# An antibody Fv against Immunity protein 74

The binder covers a patch of β-strands on Immunity protein 74 from Bacillota, together with nearby loops and a short helix. Acidic side chains lie among hydrophobic ones across this surface. Every structure and binding effect described here comes from computation, and none has been measured.

The target sequence, possibly one domain of the protein: MKITGGSNYIKFDLENGYVLKANGEMLVGNKFAVYRDSMKFWEAPHQNEEITEAQIIDIIEKVKRNTSNGTVQILFD

The starting design: VH: EVQLLESGGGLVQPGGSLRLSCAASGFTLSSYRMAWVRQAPGKGLEWVSLLFKYIPPPYYADSVKGRFTISRDNSKNTLFLQMNRLRVEDTAVYFCVRKLQEVGPYFGLWGRGTLVTVSS VL: DIQMTQSPSTLSASVGDRVTMTCRASQTVYDNLAWYQQKPGKAPKLLIYQASTLQSGIPSRFSGSGSGTEFTLTISSLQPDDVATYYCQQAAYGTTFGLGTKVEIK

Backbone model:
């Protein structure tokens, strides 16, 4: 899973053709709070598919296991 | 129907303490990200504190960190701001604010505000 | 920290005029910009978020545009009810408000 982002969003690229853009906010101490309620729809070409709760949980668990991913700690709210 | 109502403002001496309350009605407080924003008389707006839905701890502006504490009581559907070691520069109207869902840190619902005056 | 500069600080116009005010960020905030209206003695009210999205219940004469460092709030036909101070907010790196533009009727 590849993680990229901007100042108010994070993208979770599952590297299987599915990319989820989630909104959030930057916090002090190199932390980013992802808004769980924004984790809804895949990017094109899968934009007409809604992400499931099981898929959300899987992304969150993958993020928790990826402790060496660099400079920003990702928190889910 | 949906509203926020602040209380607990007043006159206090420097070094004193106050506790602000914000009663929420028409919605469940714990389902939203909440904030306090203040406005000194005749001045602009300043973000003070932020309470997330699930992420602990709360976040604070540098100007109030260590002195102010945001909290909520879900059984009373009420947000609080404990203000300690108050300074003259803390004089402001304090607004309780509910953030929009999903889209970013934008302040969609505001209370009427409560005035805090810190003066000797 | 990001500096938010609003101009003009005061704007006088006639009822029916097209009114434009600007907000400049000291670095790019992308589209993470909101506009608020505040009348004397009242709480601010959200008008626009994400640079150009109109908040529910706000009259369509209000519009927002811009991205990066330059943003504009436009009132297409100024009404007496629009006399207020208008604040911008960047939401890209924490929260910073501008100092406001006060709108008056001549």

Binder residues carry the prefix H: (heavy chain) or L: (light chain), and unprefixed residues belong to the target. Numbering runs sequentially along each chain. Each mutant is made from, and compared with, the working design, which is the best one so far.

## The strand face and its acidic border

Binding with H:F52K and L:Y30N is predicted to worsen sharply. H:Phe52 in CDR-H2 lies against Glu25, Leu27, Ala33 and Asp77, while L:Tyr30 in CDR-L1 rests on Ser7. The mutant has no reliable modelled pose. Lysine may be a poor substitute for a ring in this partly hydrophobic site, although the two mutations cannot be separated.

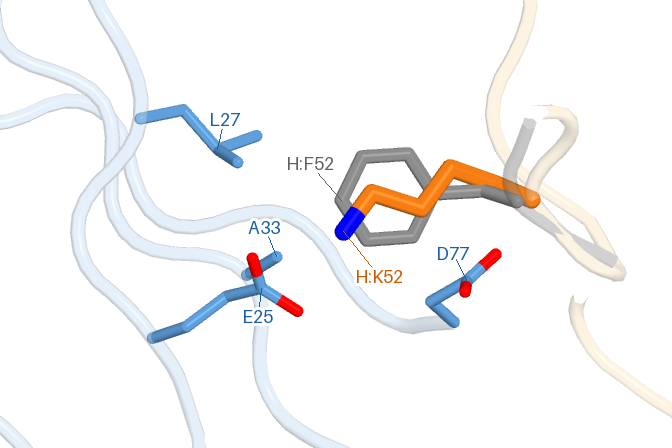
H:F52K beside Glu25, Leu27, Ala33 and Asp77, with the old side chain gray, the new one orange and target residues blue. The close-ups each come from a single predicted structure, whose polar contacts are dashed; a bond that most other predictions lack is treated as absent in the text.

For H:R33S with H:P105F, the bottom line is much poorer predicted binding. H:Arg33 in CDR-H1 leans on Tyr35 and forms salt bridges with Asp37 and Asp77, and H:Pro105 in CDR-H3 touches Glu25. The mutant cannot be placed with certainty. Serine lacks arginine's reach and charge, and replacing proline may reshape its loop.

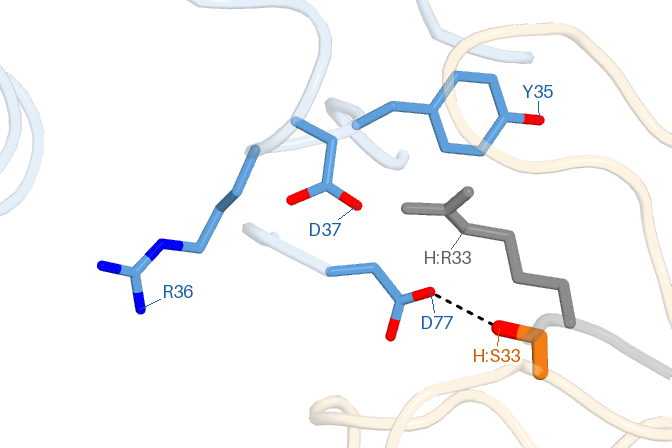
H:R33S near Tyr35, Asp37 and Asp77.

The H:R33K and L:Y93F substitutions reduce computed affinity. Lysine keeps the charge and the Tyr35 contact, yet loses the salt bridges and arginine's hydrogen bond to the Asp77 backbone. This suggests that the broad guanidinium group matters as well as its charge. In CDR-L3, L:Phe93 also gives up the tyrosine's contact with Ser7.

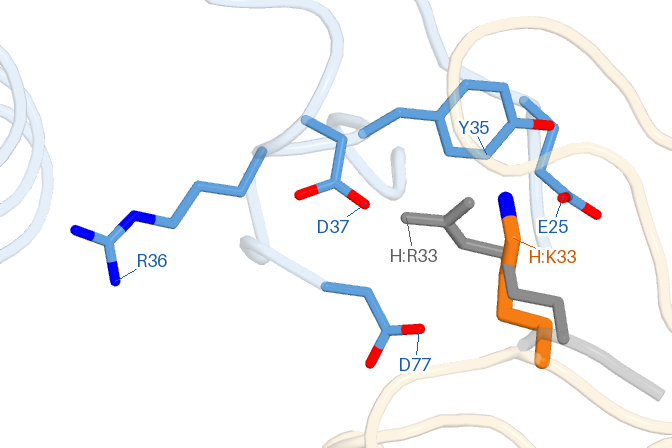
H:R33K with Tyr35, Asp37 and Asp77.

With H:Q101R and H:P105L, the modelled complex seems far more loosely bound. H:Gln101 only grazes Asp37, so an arginine there might look attractive, but no dependable pose emerges to show a pairing. Both mutants lacking H:Pro105 fare badly, hinting that its ring shapes CDR-H3, though each carries another mutation.

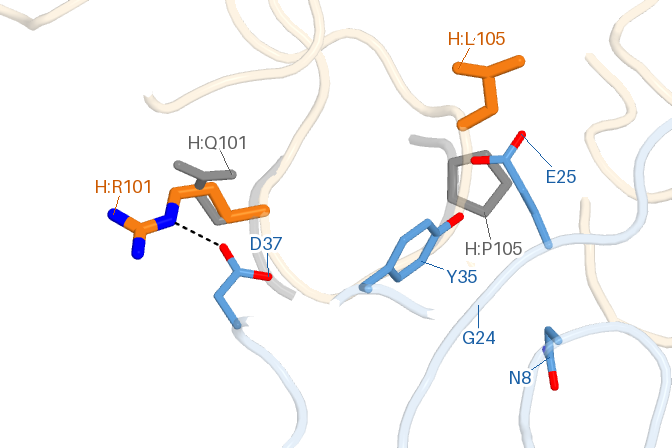
H:Q101R and H:P105L near Glu25, Tyr35 and Asp37.

Our model estimates that H:I55F with L:Y93R diminishes binding. H:Ile55 in CDR-H2 nestles against Ala33, Leu75, Phe76 and Asp77. Phenylalanine retains only the backbone hydrogen bond to Asp77, so a flat ring apparently fits less well than a branched chain. L:Arg93 meanwhile leaves Ser7 and merely brushes Met26.

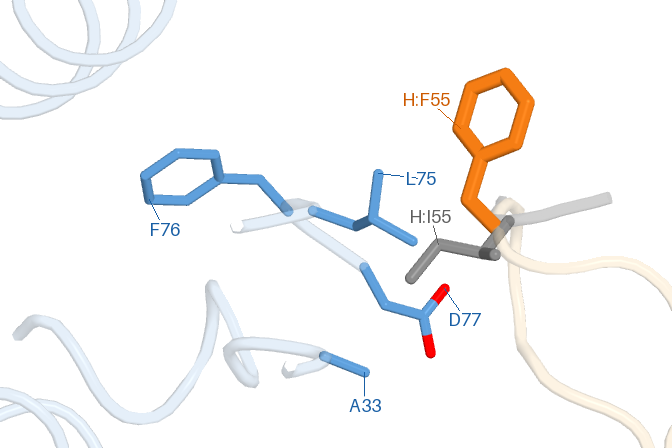
H:I55F beside Ala33, Leu75, Phe76 and Asp77.

Carrying H:F52Y and H:Y59S, the Fv is predicted to be a weaker binder than the working design. H:Tyr52 holds Leu27 and Asp77 but lets go of Glu25 and Ala33. Further along CDR-H2, serine cannot cover Leu27 and Val28 as H:Tyr59 does. Reduced packing over this hydrophobic stretch is a plausible cause.

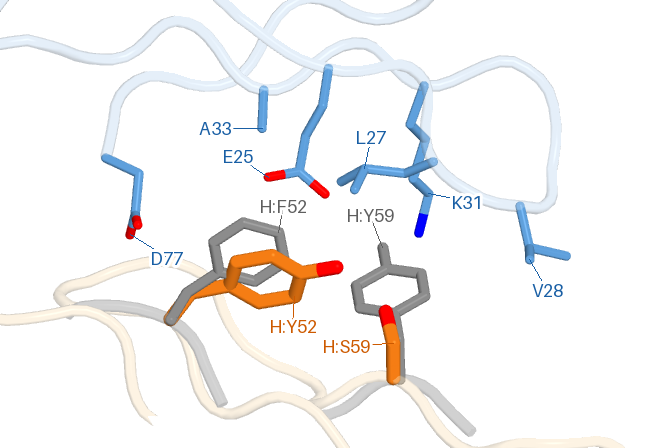
H:F52Y and H:Y59S around Glu25, Leu27, Val28 and Ala33.

## CDR-H3 and the light-chain loops

Binding with H:E102D and L:N32Y is expected to worsen greatly. H:Glu102 pairs with Lys40 and makes backbone hydrogen bonds to Asn23 and Asp37, while L:Asn32 in CDR-L1 hydrogen-bonds to Ser7 and Asn8. One mutation shortens an acid, and the other puts a bulky ring in a small polar site. Without a trustworthy pose, this mutant cannot show which matters.

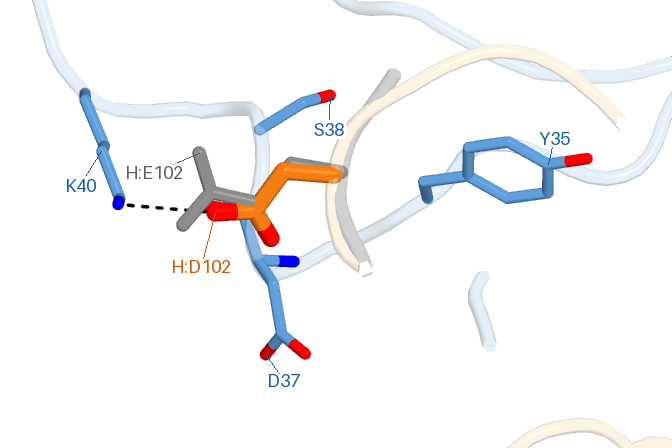
H:E102D near Asp37, Ser38 and Lys40.

The bottom line on L:Y93L with L:G94T is improved predicted binding. L:Leu93 trades the tyrosine's Ser7 contact for Met26 and Leu27, which are natural partners for an aliphatic side chain. Where glycine only skims Met26, L:Thr94 forms a main-chain hydrogen bond with its backbone. CDR-L3 appears to settle against this strand, and both mutations enter the working design.

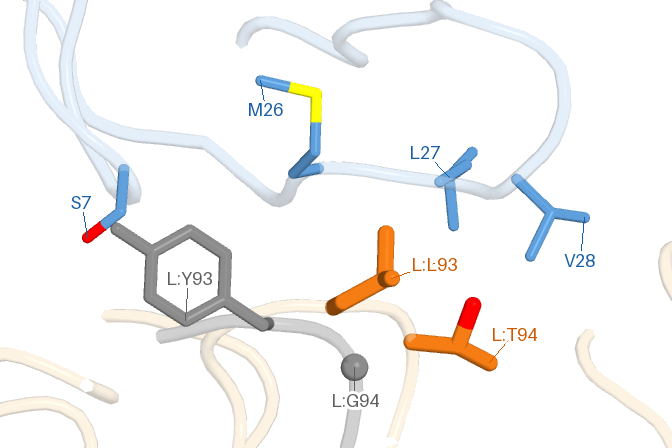
L:Y93L and L:G94T alongside Ser7, Met26 and Leu27.

The H:R33Y and L:D31E substitutions lower predicted affinity. H:Tyr33 still touches Tyr35 and hydrogen-bonds to Asp77, but a neutral ring cannot form arginine's salt bridges. In CDR-L1, L:Glu31 preserves the aspartate's hydrogen bond to Asn8. The lost charge pairing is therefore the likelier explanation.

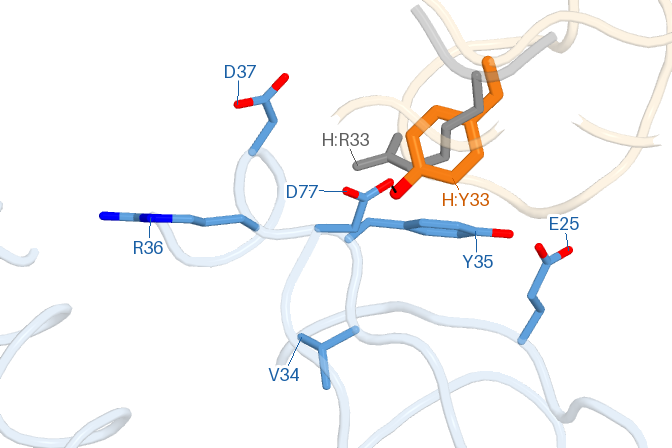
H:R33Y among Tyr35, Asp37 and Asp77.

With H:K99Y and the reversion L:L93Y, the computed complex seems much more loosely bound. In CDR-H3, tyrosine replaces the salt bridge from H:Lys99 to Glu25 with a hydrogen bond and packing. L:Tyr93 finds no lasting partner, so the Met26 and Leu27 contacts vanish, as do the backbone bonds from L:Thr94 to Met26 and from H:Glu102 to Asp37. Both mutations may contribute.

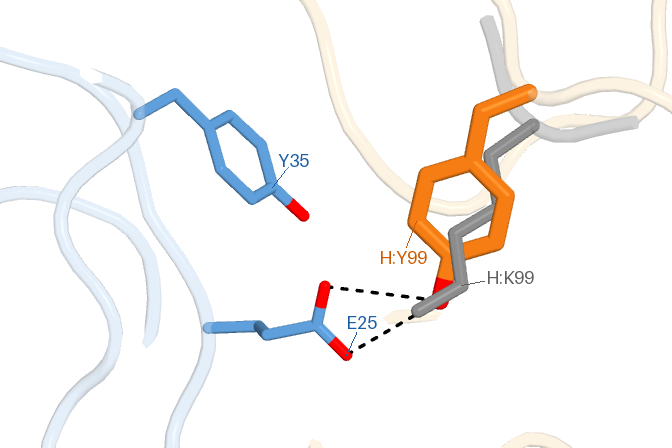
H:K99Y next to Glu25 and Tyr35.

Our model estimates that H:Q101N with H:G104I greatly diminishes binding. Asparagine loses the glutamine's faint contact with Asp37, and isoleucine, like glycine, hardly reaches Tyr35. H:Glu102 also loses its backbone bond to Asp37. These modest changes do not readily explain so large a fall, but CDR-H3 may need a backbone shape that glycine permits.

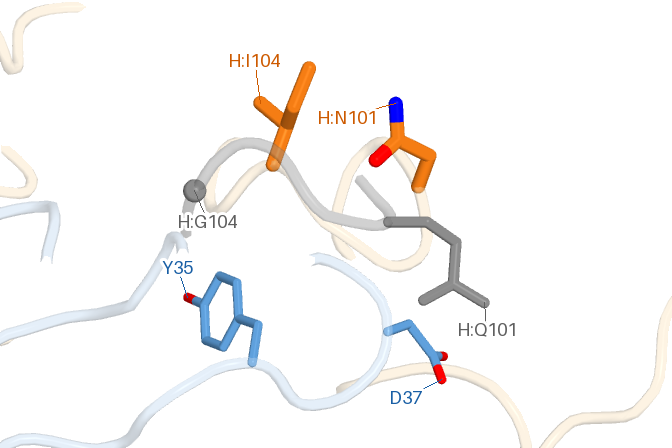
H:Q101N and H:G104I near Tyr35 and Asp37.

## Around Asp77, Tyr35 and the helix

Carrying H:Y54D and L:Y30S, the Fv is predicted to bind about as well as the working design. H:Asp54 in CDR-H2 gives up the ring's contact with Asp77 and brings a like charge close, yet keeps the backbone hydrogen bond. L:Ser30 loses touch with Ser7. Neither tyrosine appears essential, which shifts suspicion in the first mutant toward H:F52K. The working design stays unchanged.

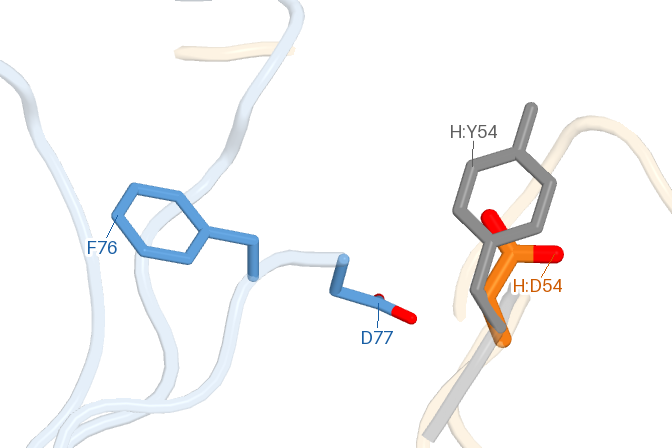
H:Y54D beside Phe76 and Asp77.

Binding with H:K99R and H:E102D is predicted to improve. H:Arg99 keeps the Glu25 salt bridge and adds a hydrogen bond to Tyr35, as a guanidinium's multiple donors allow. The backbone of H:Gly104 now bonds to Tyr35 too. H:Asp102 keeps its backbone bond to Asn23 and shifts onto Tyr35, giving up Lys40 and the backbone bond to Asp37, and H:Arg33 loses its pairing with Asp37.

The tighter network around Tyr35 seems to outweigh these losses, and both mutations are carried forward. Since aspartate is acceptable here, L:N32Y becomes the likelier cause of the earlier drop with H:E102D.

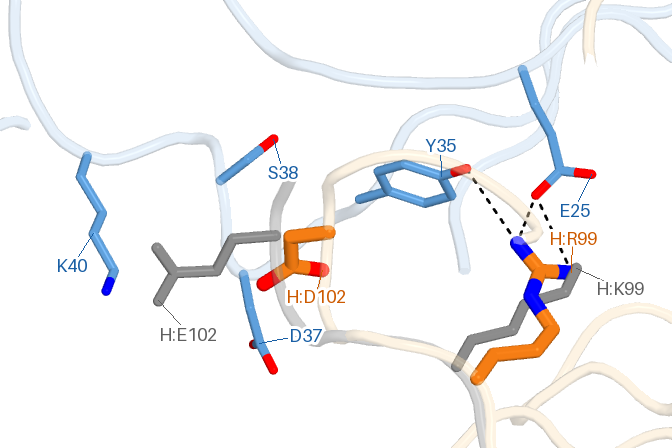
H:K99R and H:E102D with Glu25, Tyr35, Asp37 and Lys40.

For H:Y54A with H:D102Y, the bottom line is essentially unchanged predicted binding. Alanine keeps the backbone bond to Asp77, again suggesting that position 54 works through its main chain. H:Tyr102 holds Asn23 and rests against Asp37 without charge repulsion, and H:Arg33 regains that aspartate. However, H:Arg99 and H:Gly104 lose their bonds to Tyr35, while the H:Val103 backbone gains one. The exchanges seem to balance, and neither mutation is kept.

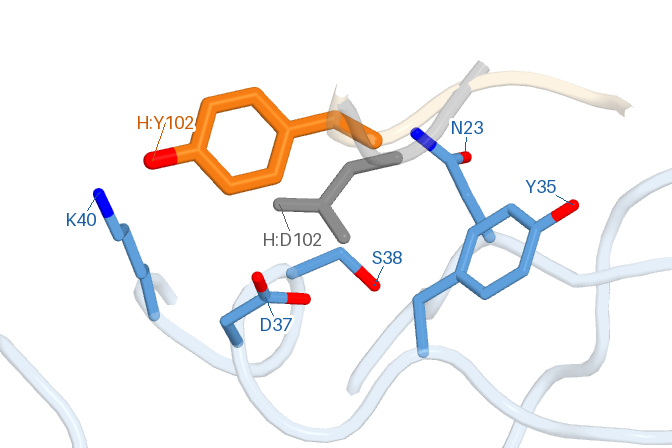
H:D102Y near Asn23, Tyr35 and Asp37.

## The flanks at Met26 and Asp37

The L:D31N and L:A92L substitutions enhance computed affinity. L:Asn31 retains the hydrogen bond to Asn8 while shedding a negative charge, which may suit an acidic target. In CDR-L3, alanine scarcely reaches Met26, whereas the longer L:Leu92 lies against both Met26 and Ser7. That added packing is the clearest change, although neither mutation is tested alone. Both join the working design.

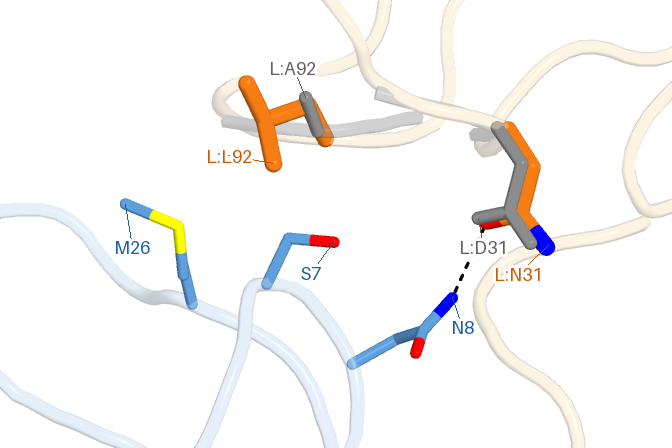
L:D31N and L:A92L beside Ser7, Asn8 and Met26.

With H:L100T and H:Q101L, the modelled complex seems just as tightly bound. Position 100 has no persistent target contact with either side chain. H:Leu101 gains contact with Asp37, and H:Asp102 no longer crowds that acid, but H:Gly104 loses its backbone bond to Tyr35. Gains and losses apparently cancel, and the working design stands.

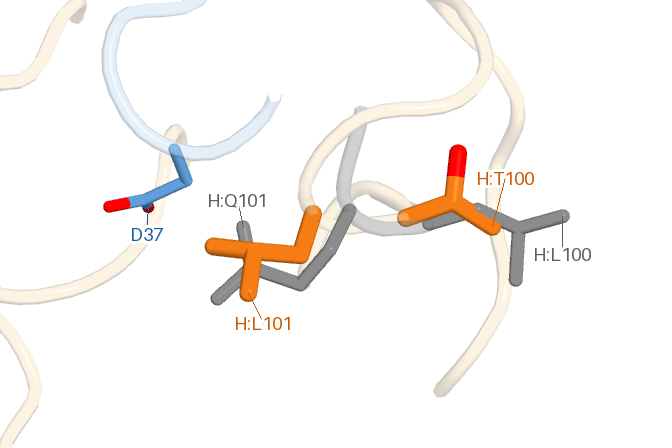
H:L100T and H:Q101L near Asp37.

## The whole interface

The best design overall combines H:K99R, H:E102D, L:D31N, L:A92L, L:Y93L and L:G94T. It is predicted to bind far better than the starting design, and its interface is modelled with confidence. In that model H:Lys53 supplies the salt bridge to Asp37, and the L:Thr94 bond to Met26 is no longer evident.

Its sequence: VH: EVQLLESGGGLVQPGGSLRLSCAASGFTLSSYRMAWVRQAPGKGLEWVSLLFKYIPPPYYADSVKGRFTISRDNSKNTLFLQMNRLRVEDTAVYFCVRRLQDVGPYFGLWGRGTLVTVSS VL: DIQMTQSPSTLSASVGDRVTMTCRASQTVYNNLAWYQQKPGKAPKLLIYQASTLQSGIPSRFSGSGSGTEFTLTISSLQPDDVATYYCQQALLTTTFGLGTKVEIK

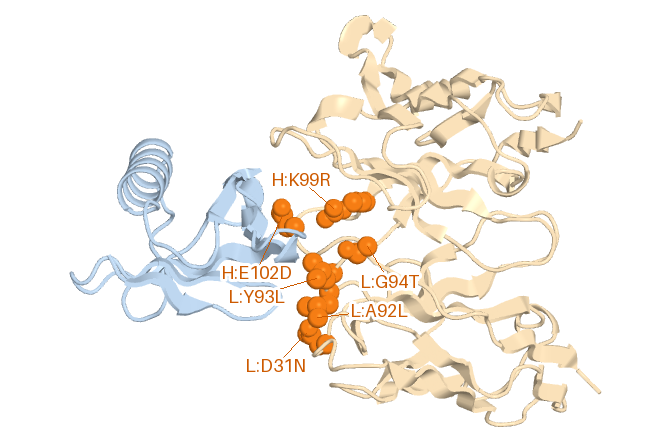
The final complex, with the target pale blue, the binder pale orange and side chains that differ from the start as orange spheres.

The predictions favor positive charge facing the target's acids, with arginine at H:33 for Asp77 and at H:99 for Glu25 and Tyr35. Over the hydrophobic strand face they favor H:Phe52, H:Ile55 and H:Tyr59, joined by leucines at L:92 and L:93 around Met26 and Leu27. Small polar side chains, here asparagines at L:31 and L:32, suit the loop bearing Ser7 and Asn8.

Backbone hydrogen bonds from CDR-H2 to Asp77 and from CDR-H3 to Asn23 and Tyr35 complete the modelled interface, leaving some side-chain freedom at H:54 and H:102. The predictions argue against replacing H:Arg33, H:Gly104 or H:Pro105, against lysine at H:52, and against aromatic rings at H:55, H:99, L:32 and L:93. Because every mutant carries a pair of mutations, these preferences remain inferences about the individual positions.